# Changes to a minibinder against a Chitinophaga HxlR family regulator

The target was an HxlR family transcriptional regulator from Chitinophaga.

Target sequence: MRKENSTNALNAQELYETCGMAIALRILGGRWKPGIIWNLAQGRIRYGQLKALIPNISERMLIQQLKELEKYGFVERFVFPEVPPRVEYALTEEGKTLIPIVQALAAWGDSQRDKIKLPV

Starting binder sequence: GPWEGVTEEEELEGYNTFTKLMDEVIELPERLMNEKLSPELTQAVYDLIEKVEEFGKKAPFYALLAALMIAIIKAGFKAKIRQSIAEAAEEN

Computed backbone of the complex, before any changes:
Amino acid sequence: MRKENSTNALNAQELYETCGMAIALRILGGRWKPGIIWNLAQGRIRYGQLKALIPNISERMLIQQLKELEKYGFVERFVFPEVPPRVEYALTEEGKTLIPIVQALAAWGDSQRDKIKLPV
Amino acid sequence: GPWEGVTEEEELEGYNTFTKLMDEVIELPERLMNEKLSPELTQAVYDLIEKVEEFGKKAPFYALLAALMIAIIKAGFKAKIRQSIAEAAEEN
């Protein structure tokens, strides 16, 4: 019987865990997605209001980020039949699993605000 | 800051490069688990580290994320090296 929890079993688990971190960074990494998710945690929001809450994001970049989050199943897009149409976004149930992660990042960042000098 | 003066097109290209590199980082653990340690696998790891280092230099906003990518690559490779050593020890 092979040793359970042997050195090779522990090394295989560590390899698997590096994939999880990479996936998390792929989804939450970059400049914009954590802030998008954070603002969507407040509830369904109009496109224009979401853009206004994220300083310095271009329309092209925000649309790309939202399309990716929608493709991954984290964000849902709502189009209301008005003239012109009103577009709103919300987190899906799966997207809501990201809320505690983003809230923890924000809380940690808030706790570090006076200790860390960040580039402008 | 590190992103001041960056054009919209440069920002989009930087993000697209980041996602492409992260896809390579995600694929690496599966390759490490399924292949024996070899000069070819070792070179592939070093090549990816170099790509990520060059990206971090060219896109300063991504410098911290590039460092994290490198840490992930190195952690996986270290685990592979330990596995190979343990397998050699068991053969004796």

None of these binders was made or assayed, and every structure and outcome described here was computed.

## 1. Candidate L12K

Scoring L12K suggested much poorer binding than for the starting design, which remained the parent, the best design so far. In the binder's first helix, L12 had rested against target R60 and M61, whereas the candidate could not be placed reliably. Lysine probably suited this site badly because it brought a positive charge beside an arginine and removed a nonpolar partner for the methionine.

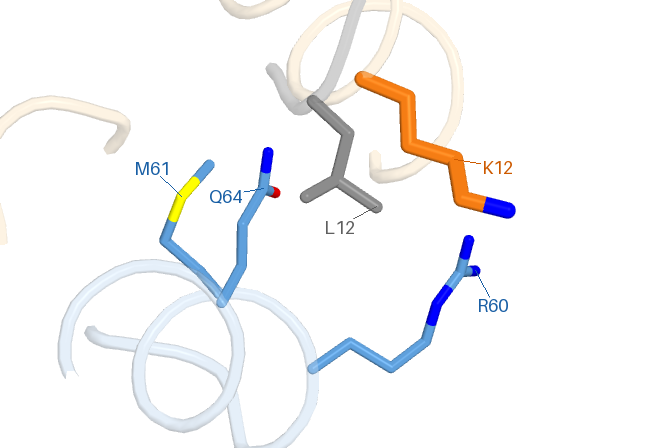
L12K near target R60, M61 and Q64, with the candidate laid onto the parent's pose, the old side chain in gray, the new in orange and target residues in blue. These views use one predicted model apiece and draw its polar contacts as dashes; only those that persist from model to model count as bonds in the text.

## 2. Candidate W3E

The predicted outcome of W3E was an essentially unchanged complex, and the parent was retained. W3, in the binder's N-terminal loop, had lain against target R31. Glutamate found no lasting partner despite its complementary charge, and the backbone hydrogen bond between binder G1 and target V120 disappeared. This parent appeared able to spare both interactions.

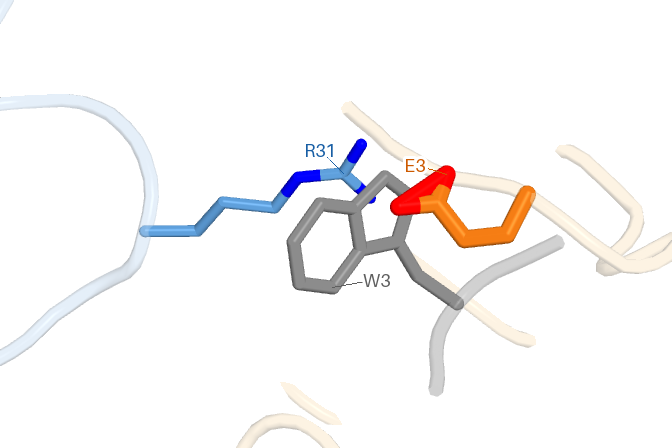
W3E near target R31, with the parent laid onto the candidate's pose.

## 3. Candidate M22E

For M22E, predicted binding was lower, and the change was dropped. Binder M22, midway along helix 1, had fitted against target A22, L25 and R26; with glutamate, the binding mode became uncertain. Although an acid could in principle pair with R26, placing its charge against alanine and leucine probably cost more than it returned.

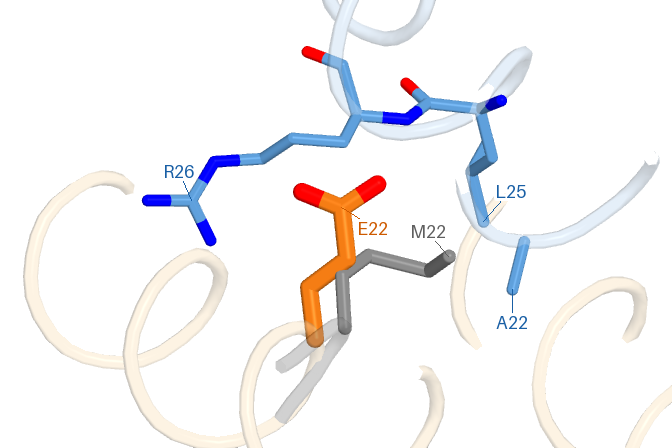
M22E beside target A22, L25 and R26.

## 4. Candidate R82L

Scoring R82L suggested roughly unchanged binding, so the parent stood. In binder helix 3, R82 had formed a hydrogen bond with target N11 and a salt bridge with target E14. Leucine bonded to N11 through its backbone but could not replace the salt bridge, and some packing elsewhere fell away. The charge pair therefore seemed dispensable.

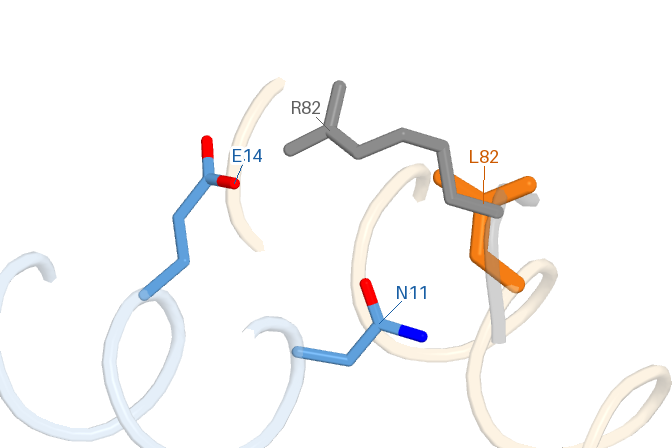
R82L beside target N11 and E14.

## 5. Candidate I26S

I26S was predicted to destabilize the complex and was not kept. Binder I26, one helical turn beyond M22, had covered target A22, I23 and R26, and the serine candidate gave no dependable model of the complex. A small polar side chain presumably left this largely nonpolar patch unfilled.

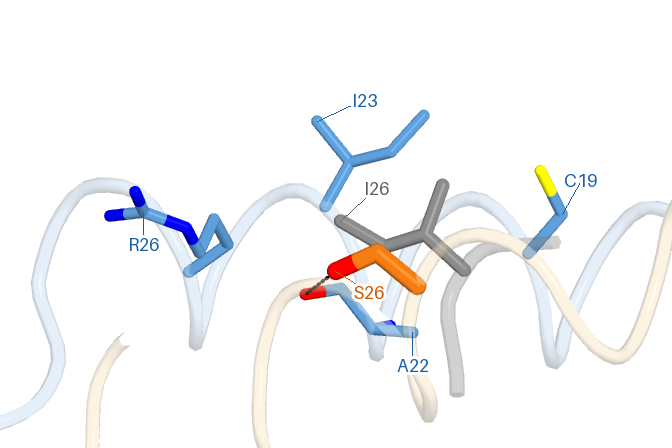
I26S beside target C19, A22, I23 and R26.

## 6. Candidate D23L

For D23L, computed binding was much lower, leaving the parent in place. D23 in binder helix 1 had made a salt bridge with target R26, and with leucine the binder's position could no longer be established. Its neighbours M22 and I26 both leaned on the same arginine, so D23 may have supplied the countercharge that a partly covered R26 needed.

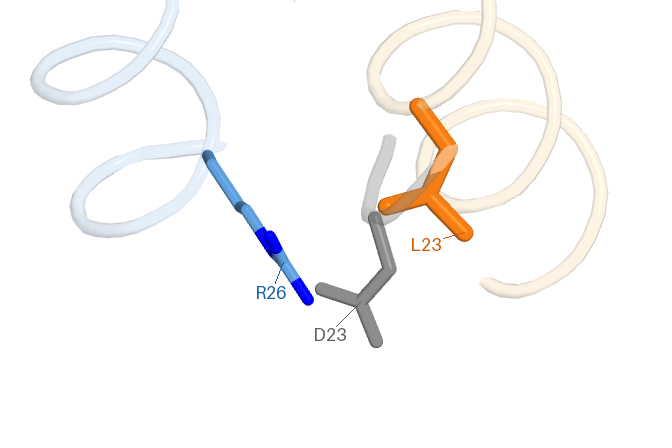
D23L beside target R26.

## 7. Candidate E11N+A79V

Scoring E11N+A79V suggested much poorer binding, and neither change was kept. E11, in binder helix 1, had formed a salt bridge with target R31 and a hydrogen bond with W32 while contacting W32 and M61. A79, in binder helix 3, had sat against target E14 and L15. No reliable arrangement emerged for the candidate. Asparagine lacked the charge and reach of glutamate, and valine may have crowded its site, but their effects could not be separated.

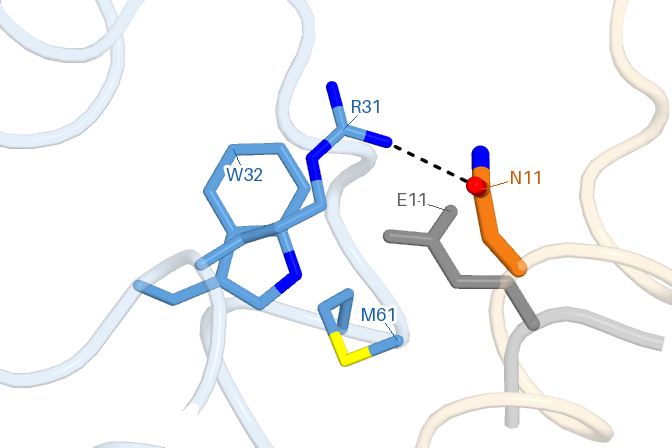
E11N beside target R31, W32 and M61.

## 8. Candidate V25L+L65Y

V25L+L65Y was predicted to stabilize the complex, and this candidate became the parent. In binder helix 1, V25 had only grazed target A22, whereas leucine packed against it. In binder helix 3, L65 had contacted target G29; tyrosine extended across target L25, G29 and G30 and hydrogen bonded to the G30 backbone.

Glycines leave the backbone accessible, which plausibly suited a flat ring bearing a hydroxyl group. The gain came despite some lost packing at binder E8, F61 and I72, and could not be assigned to either change alone.

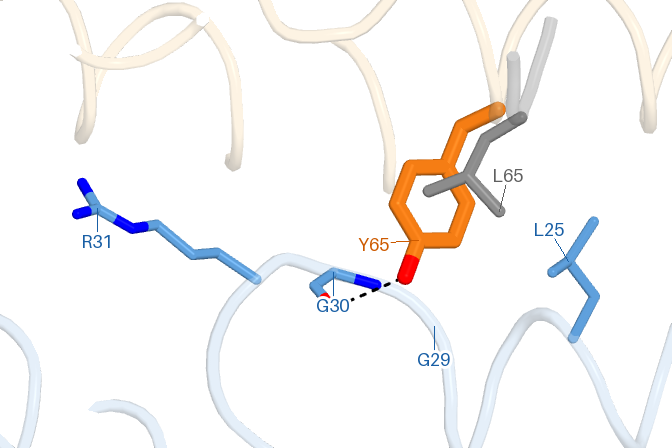
L65Y beside target L25, G29, G30 and R31.

## 9. Candidate E87L

For E87L, predicted binding held about steady, and the change was not adopted. E87, near the end of binder helix 3, had brushed target N8, and leucine settled more closely against it. Added nonpolar contact with a polar residue at the edge of the interface apparently offered little.

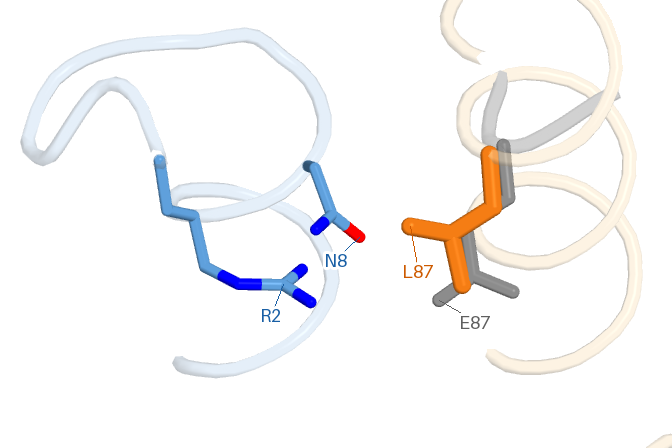
E87L near target R2 and N8.

## 10. Candidate T19A

Scoring T19A suggested better binding, and the change was carried into a new parent. T19 in binder helix 1 had pressed against target R26, while alanine only skimmed target R26 and E68. Meanwhile, binder Y15 gained a hydrogen bond to R26. The smaller side chain may have given the arginine room to reach Y15, and alanine also generally favors a helix more than threonine does.

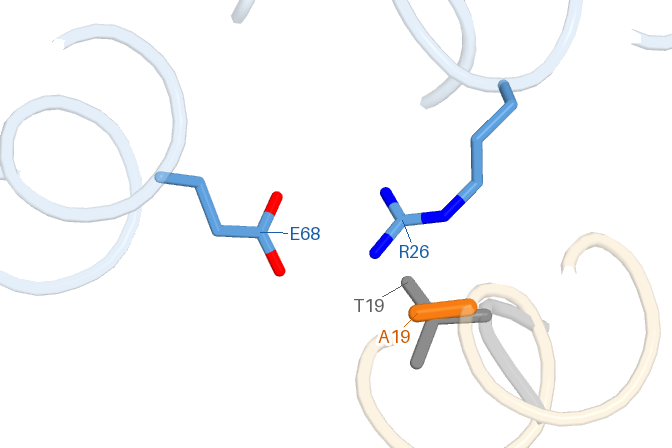
T19A near target R26 and E68.

## 11. Candidate W3E

W3E, now made in the parent carrying T19A, V25L and L65Y, was predicted to destabilize the complex and was discarded. As before, the binder's loop lost its tryptophan contact with target R31, and glutamate made no persistent replacement. Binder Y65 also lost contact with target L25, although binder F61 and Q83 gained packing against target R31 and N11, respectively. The contrast with candidate 2 suggested that the value of W3 depended on the rest of the binder.

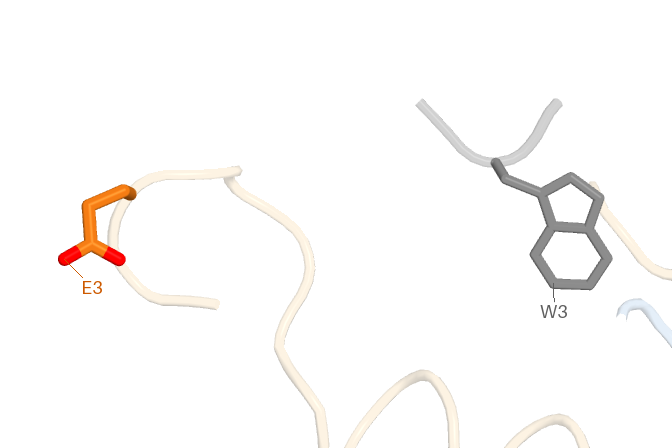
W3E, with the parent laid onto the candidate's pose and no target residue near enough to be drawn.

## 12. Candidate W3Q+A19H

For W3Q+A19H, computed binding was much lower, and the parent was retained. Glutamine in the binder's loop kept only a marginal contact with target R31. Histidine in helix 1 engaged target R26 more than alanine had, through both packing and a hydrogen bond, but binder Y15 lost its own bond to R26 and gained contacts with target M61 and Q65. Histidine may have disturbed the arrangement around the arginine, though removing W3 could also have contributed.

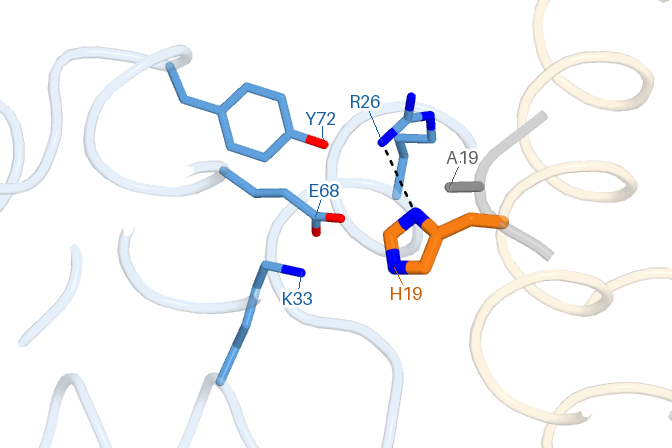
A19H near target R26, K33, E68 and Y72.

## 13. Candidate F18L

Scoring F18L suggested much poorer binding, so phenylalanine stayed. F18 in binder helix 1 had lain on target G29, and the leucine candidate had no well-defined placement. Since both residues are hydrophobic, size and shape were the likely issue: a flat ring can cover a glycine surface that a shorter, branched side chain fits poorly.

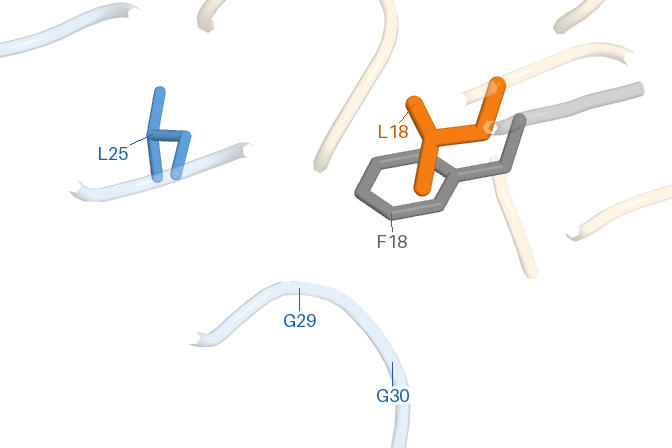
F18L beside target L25, G29 and G30.

## 14. Candidate D23S+Y65D

D23S+Y65D was predicted to destabilize the complex strongly, and both changes were dropped. Serine in binder helix 1 gave up the salt bridge with target R26, and binder Y15 also lost its bond to that arginine. Aspartate in helix 3 still hydrogen bonded to the backbone of target G30 but lacked the tyrosine's packing across target L25, G29 and G30. The result agreed with D23L in pointing to a need for an acid at position 23, although the missing ring could equally have been responsible.

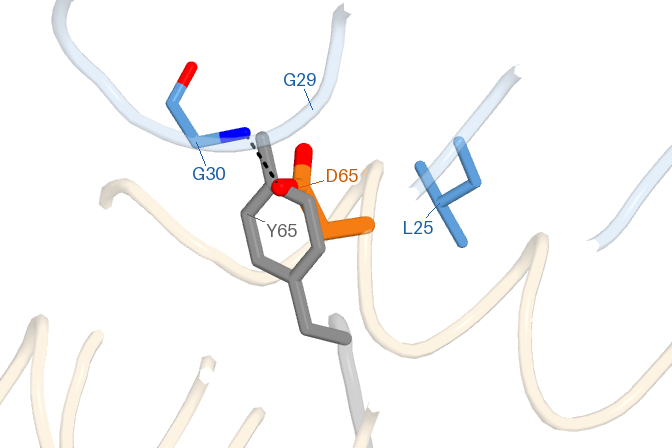
Y65D beside target L25, G29 and G30.

## 15. Candidate Y62M

For Y62M, predicted binding was much lower, and the parent stood. Y62, in the binder loop preceding helix 3, had made only glancing contact with target G30 and R31, and methionine made no consistent contact. So small a difference did not explain the large loss. The tyrosine may have supported the loop's shape or the binder's fold.

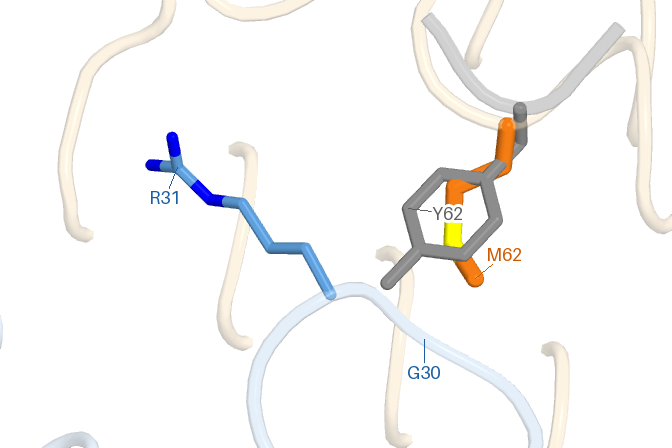
Y62M near target G30 and R31.

## 16. Candidate M22Y+L32W

Scoring M22Y+L32W suggested much poorer binding, and neither change went forward. In binder helix 1, M22 had fitted against target A22, L25 and R26, and L32 against target L15. With both replaced by large aromatic residues, the complex could not be modelled with confidence. Either ring may have been too bulky or rigid for its site.

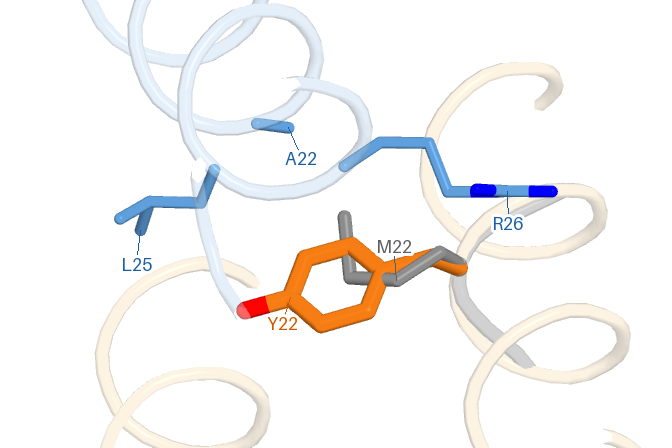
M22Y beside target A22, L25 and R26.

## 17. Candidate L12G

L12G was predicted to destabilize the complex markedly and was set aside. Glycine in binder helix 1 lost leucine's packing on target R60 and kept only a trace of contact with M61. The salt bridges from binder E9 to target R60 and from binder E11 to target R31 also disappeared, as did E11's packing on M61. Together with L12K, this suggested that the site needed nonpolar bulk, which perhaps also steadied the neighbouring charge pairs. Glycine may additionally have loosened the helix.

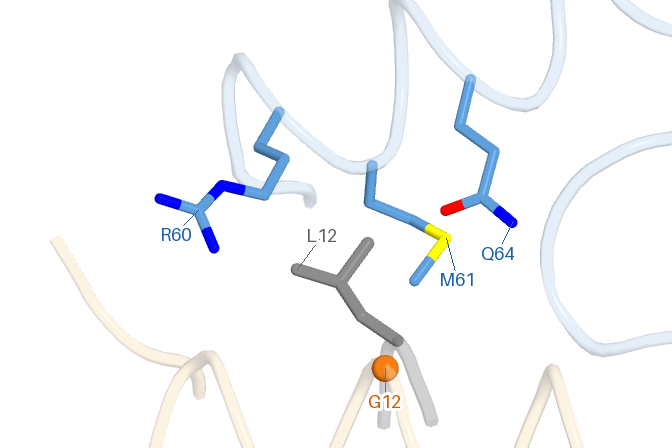
L12G beside target R60, M61 and Q64.

## 18. Candidate P29L

For P29L, predicted binding was higher, and the change was kept. Leucine contacted target T18 and C19, just as proline had in the parent, while binder M33, a turn further along helix 1, gained packing on C19. Proline lacks the backbone NH needed for regular helical hydrogen bonding, so replacing it may have let this stretch lie more closely along the target.

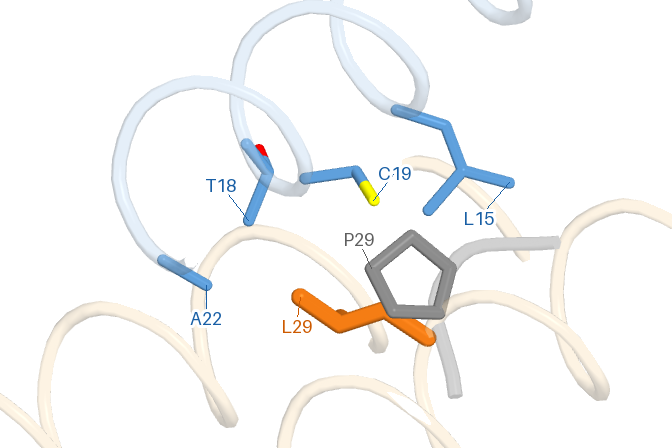
P29L beside target L15, T18, C19 and A22.

## The final design and the target's preferences

The best design overall was candidate 18, which carried T19A+V25L+P29L+L65Y. Its interface was modelled with confidence, and its predicted binding was far better than that of the starting design.

Final binder sequence: GPWEGVTEEEELEGYNTFAKLMDELIELLERLMNEKLSPELTQAVYDLIEKVEEFGKKAPFYALYAALMIAIIKAGFKAKIRQSIAEAAEEN

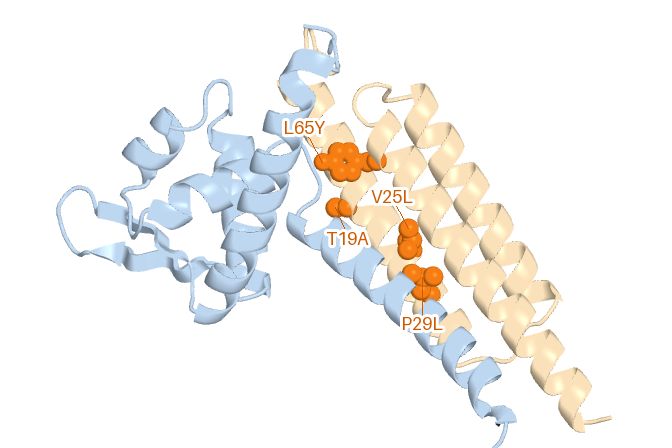
The final complex, with the target in pale blue, the binder in pale orange and side chains that differ from the start as orange spheres.

The predictions favored a nonpolar face along binder helix 1: L12 against target R60 and M61, M22 and I26 around target A22, and leucine in place of proline at position 29 against target T18 and C19. Over target G29 and G30, they favored aromatic rings, namely F18 and Y65, although Y65 was gained only together with binder L25.

Target R26 appeared to want an acid at binder position 23 and a small residue at position 19. Binder E8, E9 and E11 made polar contacts with target S58, R60, R31 and W32, while binder Y15 and N16 bonded to target K33, E68 and Q64, but none of these was changed alone. Binder W3 and Y62 were worth retaining despite their limited contacts, whereas positions 82 and 87 accepted leucine with little effect.

The predictions argued against lysine or glycine at binder position 12, charged or small polar residues at 22 and 26, a smaller aliphatic residue at 18, loss of the acid at 23, and large aromatic residues introduced together at 22 and 32.